Tuning a minibinder against Smc

The starting design is a 70-residue minibinder that lays its second and third helices across a helical patch of the chromosome partition protein Smc from Trichococcus. Nothing here is measured in a lab: every structure and every outcome is computed.

Target sequence: MEELKARIELLKEQNPIKIQDLERKFGLLKFELQEAKKILERQEIALADVKGEWIKNDSEKNLAVLREEEQNLKIARMNYNAAVEKMDIMKTVVLLLS

Starting binder: SKARRQASLARQMREAMAKGGSEKKFIRSGIRQALAVMEAPPDDDSPEDLEEALEELKSTAFNAFIFLNQ

Co-folded model of the target and the binder:
């Protein structure tokens, strides 16, 4: 992350107008990755909690809650993986331009 | 030649972007391929052709990144 930021700053010295948009996109992607990671970690905890309740009391209600949190975790993983991929593509573009 | 491969990739990526969002997977792969082609050793290329094709590929890859993140 810091190495990528440093490379973007070097590119900006060479072509400040063109690279300014790249720097803005980096900031947006960094924020997206951080938020997706926070949500994923929260959903991992939430699933563990509702799984524990389902183990203690195997009811139709507890199973429905468990299924819902399983789906929420799946979505959180998908969003995190997408954010990682976007950042990897940005790193590749920065290397190309360097 | 390396210059021809670079120019061909740039053209393919530009054509994919013109077709819109249905080609996003190819465009991501194209950015990764662009780095690989750029790092390959020259093959029967003039320095001028290499420089021209490289600048075209860099510009195209930058535009592809912007396209993907709209």
């Amino acid at each position: 992350m810091e190495e990528l930021k440093a490379r973007i700053e070097l590119l900006k010295e060479q072509n400040p107008i063109k690279i300014q948009d790249l720097e803005r996109k980096f900031g947006l992607l960094k924020f997206e990755l951080q938020e997706a990671k926070k949500i994923l970690e929260r959903q991992e905890i939430a699933l563990a909690d509702v799984k524990g309740e389902w183990i203690k009391n195997d009811s139709e209600k507890n199973l429905a809650v468990l299924r819902e949190e399983e789906q929420n975790l799946k979505i959180a993983r998908m969003n995190y993986n997408a954010a990682v991929e976007k950042m990897d593509i940005m790193k590749t573009v920065v290397l190309l331009l360097s | 030649s390396k210059a021809r491969r670079q120019a061909s990739l740039a053209r393919q990526m530009r054509e994919a972007m013109a077709k819109g969002g249905s080609e996003k997977k190819f465009i991501r792969s194209g950015i990764r391929q662009a780095l690989a082609v750029m790092e390959a050793p020259p093959d029967d290329d003039s320095p001028e052709d290499l420089e021209e094709a490289l600048e075209e590929l860099k510009s195209t890859a930058f535009n592809a990144f912007i396209f993907l993140n709209q």

From helix 2, binder Ile31 and Leu35 cover a largely hydrophobic strip running from target Ile89 to Leu96, while binder Arg32 pairs with target Glu85. From helix 3, binder Phe62 and Phe65 reach a neighboring target helix bearing Lys18, Leu22 and Lys25. Each candidate is built on the best design so far, the baseline, and compared with it.

1. Binder Lys58 rests against target Leu96. Which way does K58W move binding? Result: Predicted binding deteriorates sharply. The variant has no reliable docked arrangement, so its contacts are unknown. A rigid indole may not fit where the flexible lysine does.

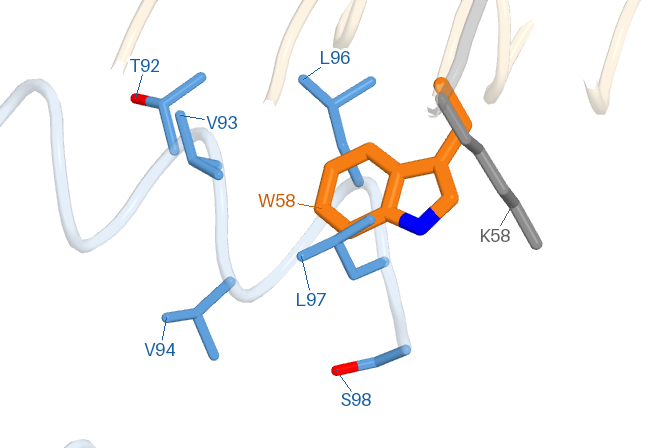
K58W laid onto the baseline pose near target Leu96 and Leu97, with the old side chain gray, the new one orange and target residues blue. In every panel, a dashed line is a polar contact in that particular model; the text counts only contacts that most of the models share.

2. Binder Leu35 contacts target Thr92, Leu95 and Leu96, and binder Ile66 grazes target Asp21. Are L35Y and I66M likely to reinforce the interaction? Result: Yes, it is likely reinforced, and this becomes the baseline. Tyr35 keeps the same partners, while Met66 lies against target Asp21 and Lys25. Binder Phe62 gains target Leu22, and binder Ala34 loses target Leu96. Methionine's longer reach may help, though this pair alone cannot assign credit.

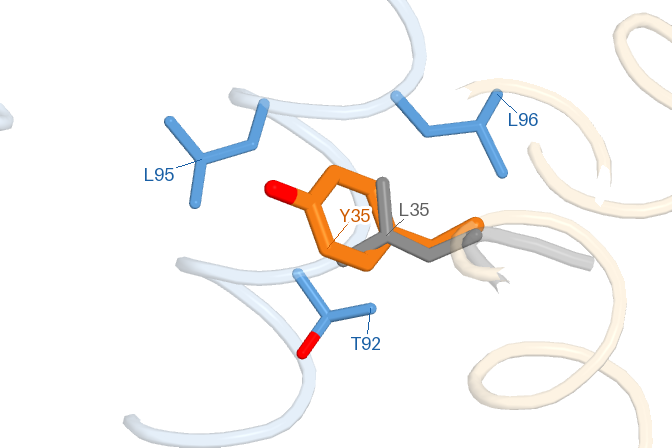
L35Y beside target Thr92, Leu95 and Leu96.

3. Binder Met38 now only brushes target Leu96. Does M38A bring stronger binding than the baseline's? Result: Yes, stronger binding is predicted, and the mutation is kept. Ala38 also just brushes that leucine, and binder Ala61 loses contact with it. The contacts do not explain the gain.

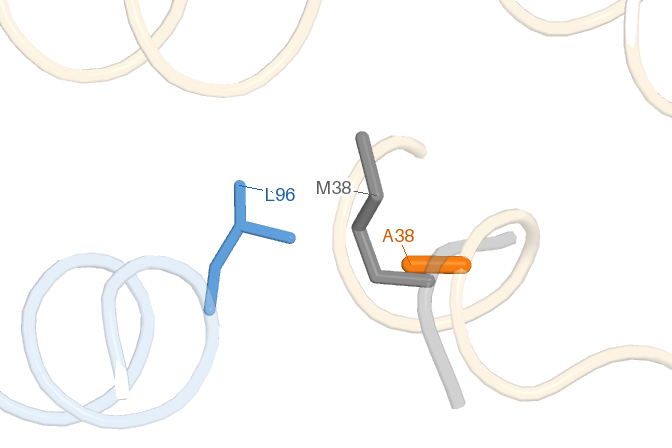
M38A beside target Leu96.

4. Binder Arg28 forms a salt bridge with target Glu85 and leans on Ile89, while binder Asn69 makes a backbone hydrogen bond with target Lys25. Should R28Y with N69G keep, gain or lose binding? Result: It is expected to lose binding. Tyr28 meets the same partners without the charge pairing, and Gly69 hardly reaches the lysine. Either change could be responsible.

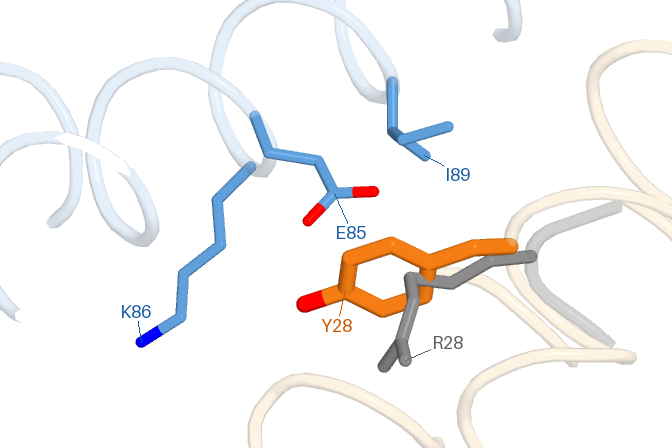
R28Y beside target Glu85, Lys86 and Ile89.

5. Binder Ile31 nestles among target Ile89, Thr92 and Val93. In which direction does I31Y shift binding? Result: Modelled binding falls steeply, and no convincing complex forms. This hydrophobic spot probably lacks room for a large ring with a polar tip.

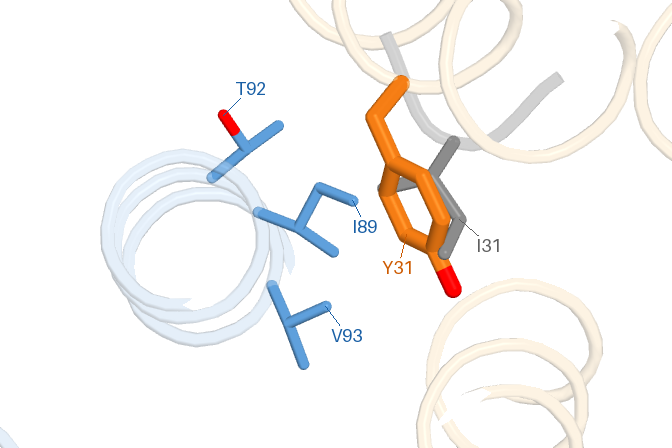
I31Y beside target Ile89, Thr92 and Val93.

6. Binder Tyr35 covers target Thr92, Leu95 and Leu96. Is the reversion Y35L likely to strengthen the interaction? Result: No, it is likely left about as is, so tyrosine stays. Leucine covers the same residues, while binder Arg28 adds packing with target Glu85 and binder Phe62 loses target Leu22. This suggests I66M supplies the gain in candidate 2.

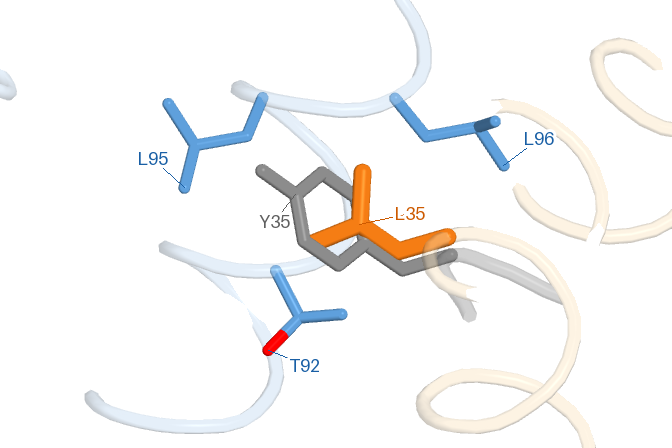
Y35L beside target Thr92, Leu95 and Leu96.

7. Binder Arg32 forms salt bridges with target Glu85 and Asp88 and touches Ile89; binder Lys58 lies along target Leu96 and Leu97. Do R32A and K58L bring tighter binding? Result: No, predicted binding weakens greatly, leaving no dependable pose. Alanine cannot pair with the acidic patch, a plausible cause, but the mutation at 58 may also contribute.

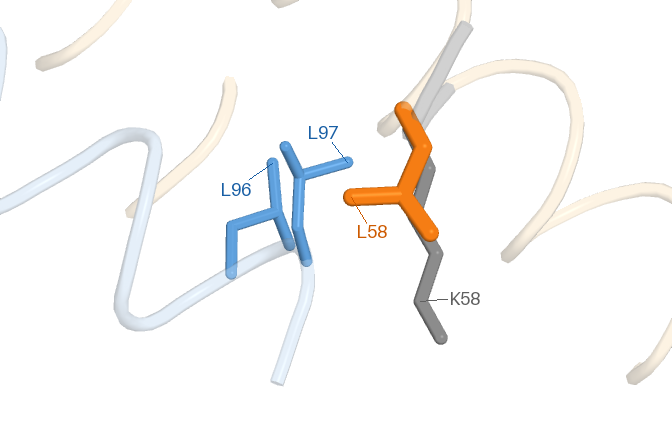
K58L laid onto the baseline pose beside target Leu96 and Leu97.

8. Binder Asn69 has its backbone hydrogen bond with target Lys25. Is N69D expected to keep, gain or lose binding? Result: A loss is expected. Asp69 only skims target Lys25 and Lys86, though binder Phe65 picks up target Ile89. Without a salt bridge, the new charge may not repay the cost of shedding water.

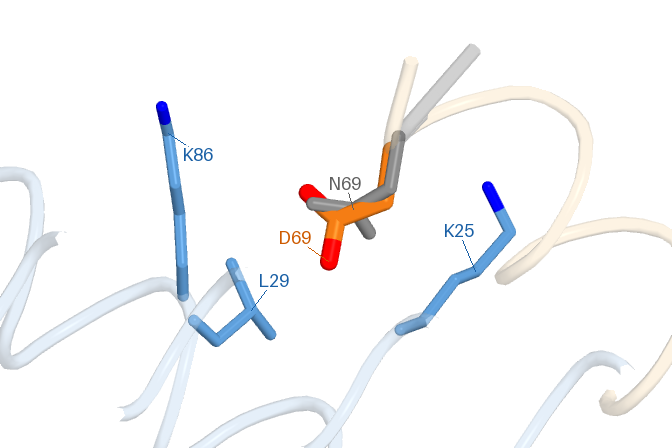
N69D near target Lys25, Leu29 and Lys86.

9. Binder Arg28 engages target Glu85 and Ile89, and binder Tyr35 sits on target Thr92, Leu95 and Leu96. Which way do R28S and Y35L take binding? Result: Predicted binding shows no clear change, and the baseline stands. Leu35 keeps those contacts, Ser28 scarcely reaches its partners, and binder Arg32 loses its bridge to target Asp88. The salt bridge from position 28 appears dispensable.

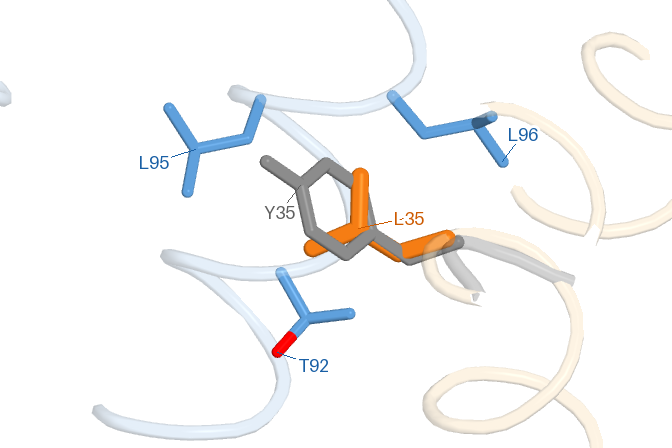
Y35L with target Thr92, Leu95 and Leu96.

10. Binder Leu57 makes glancing contact with target Leu96. Is L57I likely to reinforce the interaction? Result: No, it likely stays much the same, and the mutation is dropped. Ile57 is equally peripheral, which probably explains the tolerance, although binder Arg28 adds packing with target Glu85.

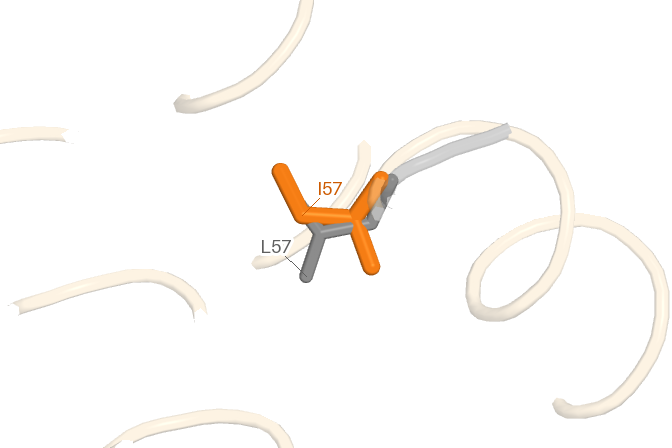
L57I, with no target residue close enough to draw.

11. Binder Tyr35 contacts target Thr92, Leu95 and Leu96, while binder Met66 spans target Asp21, Leu22 and Lys25. Do Y35K and M66R give stronger binding? Result: No, computed binding weakens. Lys35 loses target Leu96, and Arg66 trades its packing for a salt bridge with target Asp21. Binder Asn69 gains packing with target Lys25. The new contacts seemingly fail to replace the lost hydrophobic cover.

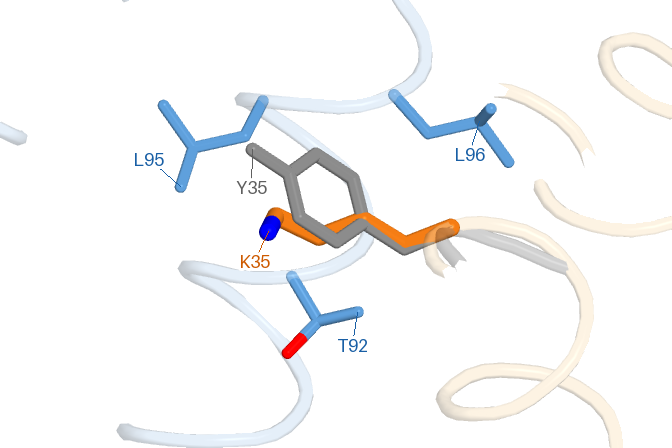
Y35K beside target Thr92, Leu95 and Leu96.

12. Binder Arg32 holds target Glu85, Asp88 and Ile89, and binder Phe62 meets target Lys18 and Leu22. Should R32L with F62P keep, gain or lose binding? Result: A large loss is predicted, with no trustworthy placement of the binder. Leucine cannot form salt bridges, and proline both removes the ring and may distort helix 3. Their effects cannot be separated here.

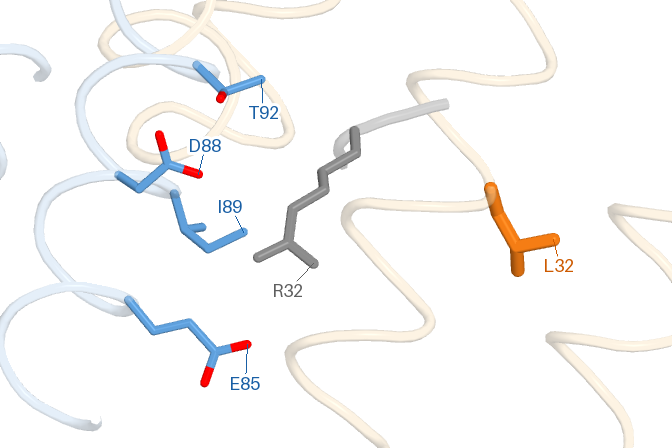
R32L laid onto the baseline pose near target Glu85, Asp88, Ile89 and Thr92.

13. Binder Arg28 contacts target Glu85 and Ile89, whereas binder Leu54 has no consistent target partner. How does binding respond to R28G and L54F? Result: Predicted binding deteriorates severely, and the docking becomes uncertain. Since serine is tolerated at 28, lost charge is an unlikely explanation by itself. Glycine may loosen helix 2, or phenylalanine may crowd the binder's own fold.

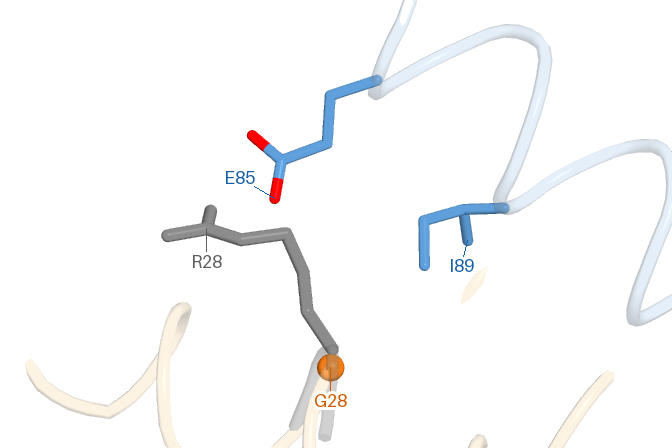
R28G laid onto the baseline pose beside target Glu85 and Ile89.

14. Binder Phe62 presses against target Lys18 and Leu22. Is F62Y likely to strengthen the interaction? Result: No, it is likely about unchanged, so phenylalanine stays. Tyr62 still rests on target Lys18 and adds a hydrogen bond to its backbone, but gives up Leu22. The gain and loss may cancel.

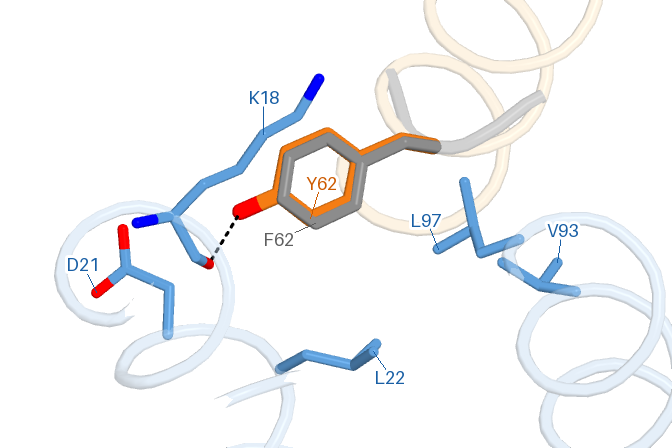
F62Y among target Lys18, Asp21, Leu22, Val93 and Leu97.

15. Binder Leu57 grazes target Leu96, and binder Phe62 lies on target Lys18 and Leu22. Do L57M and F62E bring stronger binding? Result: No, modelled binding is far weaker, and no credible pose emerges. Putting a carboxylate in the ring's partly hydrophobic site is a plausible cause, though neither mutation is tested alone.

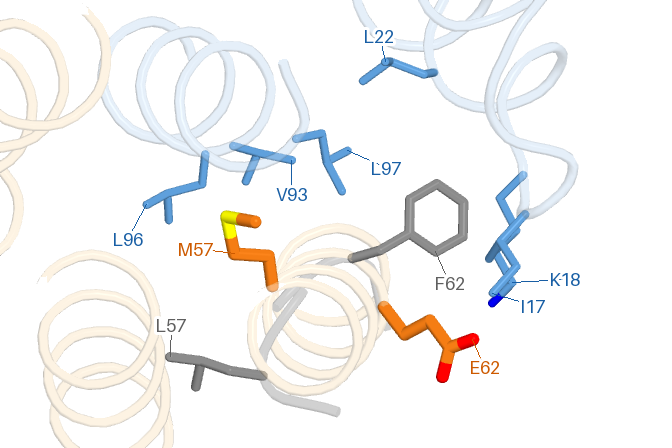
F62E and L57M near target Lys18, Leu22, Val93, Leu96 and Leu97.

16. Binder Phe65 touches target Leu22, Lys25, Leu29, Met90 and Val93, and binder Asn69 makes its backbone hydrogen bond with target Lys25. Is F65L with N69L expected to keep, gain or lose binding? Result: It is expected to gain binding and becomes the baseline. Leu65 settles on target Ile89, Met90 and Val93, while Leu69 lies against target Lys25 and Lys86. Binder Arg28 adds packing with target Glu85; binder Phe62 and Met66 lose target Leu22 and Asp21, respectively. The leucines may fit better together, with Leu69 using the lysines' hydrocarbon stems, but neither can take sole credit.

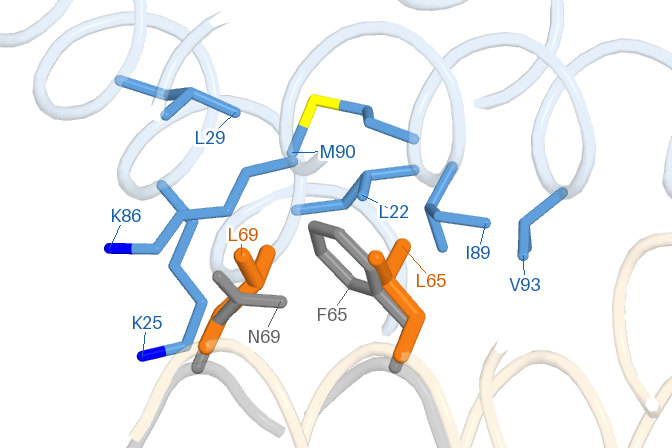
F65L and N69L among target Leu22, Lys25, Lys86, Ile89, Met90 and Val93.

17. In this baseline, binder Tyr35 still covers target Thr92, Leu95 and Leu96. Which way does Y35L move binding now? Result: Predicted binding holds about level, and tyrosine is retained. Leucine reaches the same partners, again suggesting that this site needs hydrophobic cover but no ring.

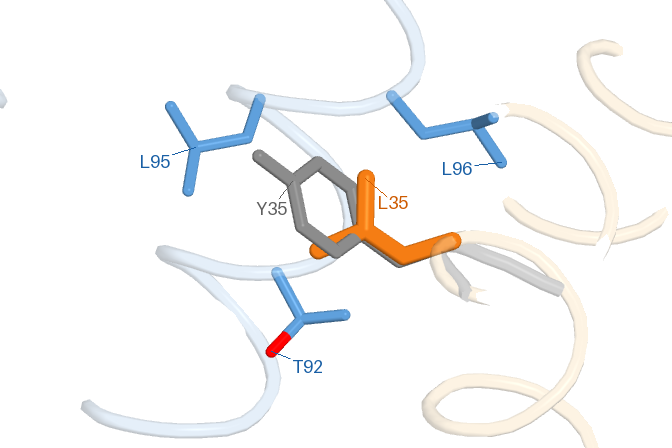
Y35L next to target Thr92, Leu95 and Leu96.

The best design overall is candidate 16, carrying L35Y, M38A, F65L, I66M and N69L. Its predicted binding is far better than the start's, and its interface is modelled with confidence.

Final binder: SKARRQASLARQMREAMAKGGSEKKFIRSGIRQAYAVAEAPPDDDSPEDLEEALEELKSTAFNALMFLLQ

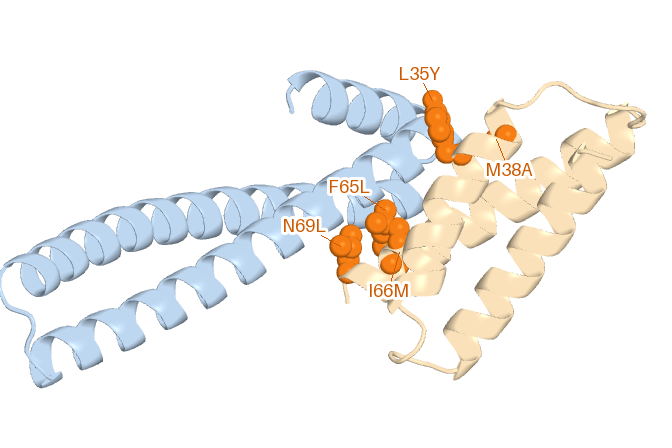
The final complex, with the target pale blue, the binder pale orange and side chains that differ from the start as orange spheres.

The predictions favor a well-fitted hydrophobic face with positive charge beside target Glu85 and Asp88. On binder helix 2, that means Ile31 against target Ile89, Thr92 and Val93, tyrosine or leucine at 35 over target Leu95 and Leu96, and a small alanine at 38. Binder Arg32 supplies salt bridges and looks worth keeping, although it is only ever replaced alongside another mutation. Binder Arg28 can give way to serine.

On binder helix 3, the predictions favor Lys58 along target Leu96 and Leu97, an aromatic ring at 62 against target Lys18, methionine at 66 over target Leu22 and Lys25, and leucines together at 65 and 69. They disfavor bulky rings at binder positions 31 and 58 and aspartate at 69. Paired mutations also caution, less directly, against glycine or proline in the interface helices and against charged residues at binder positions 35, 62 and 66.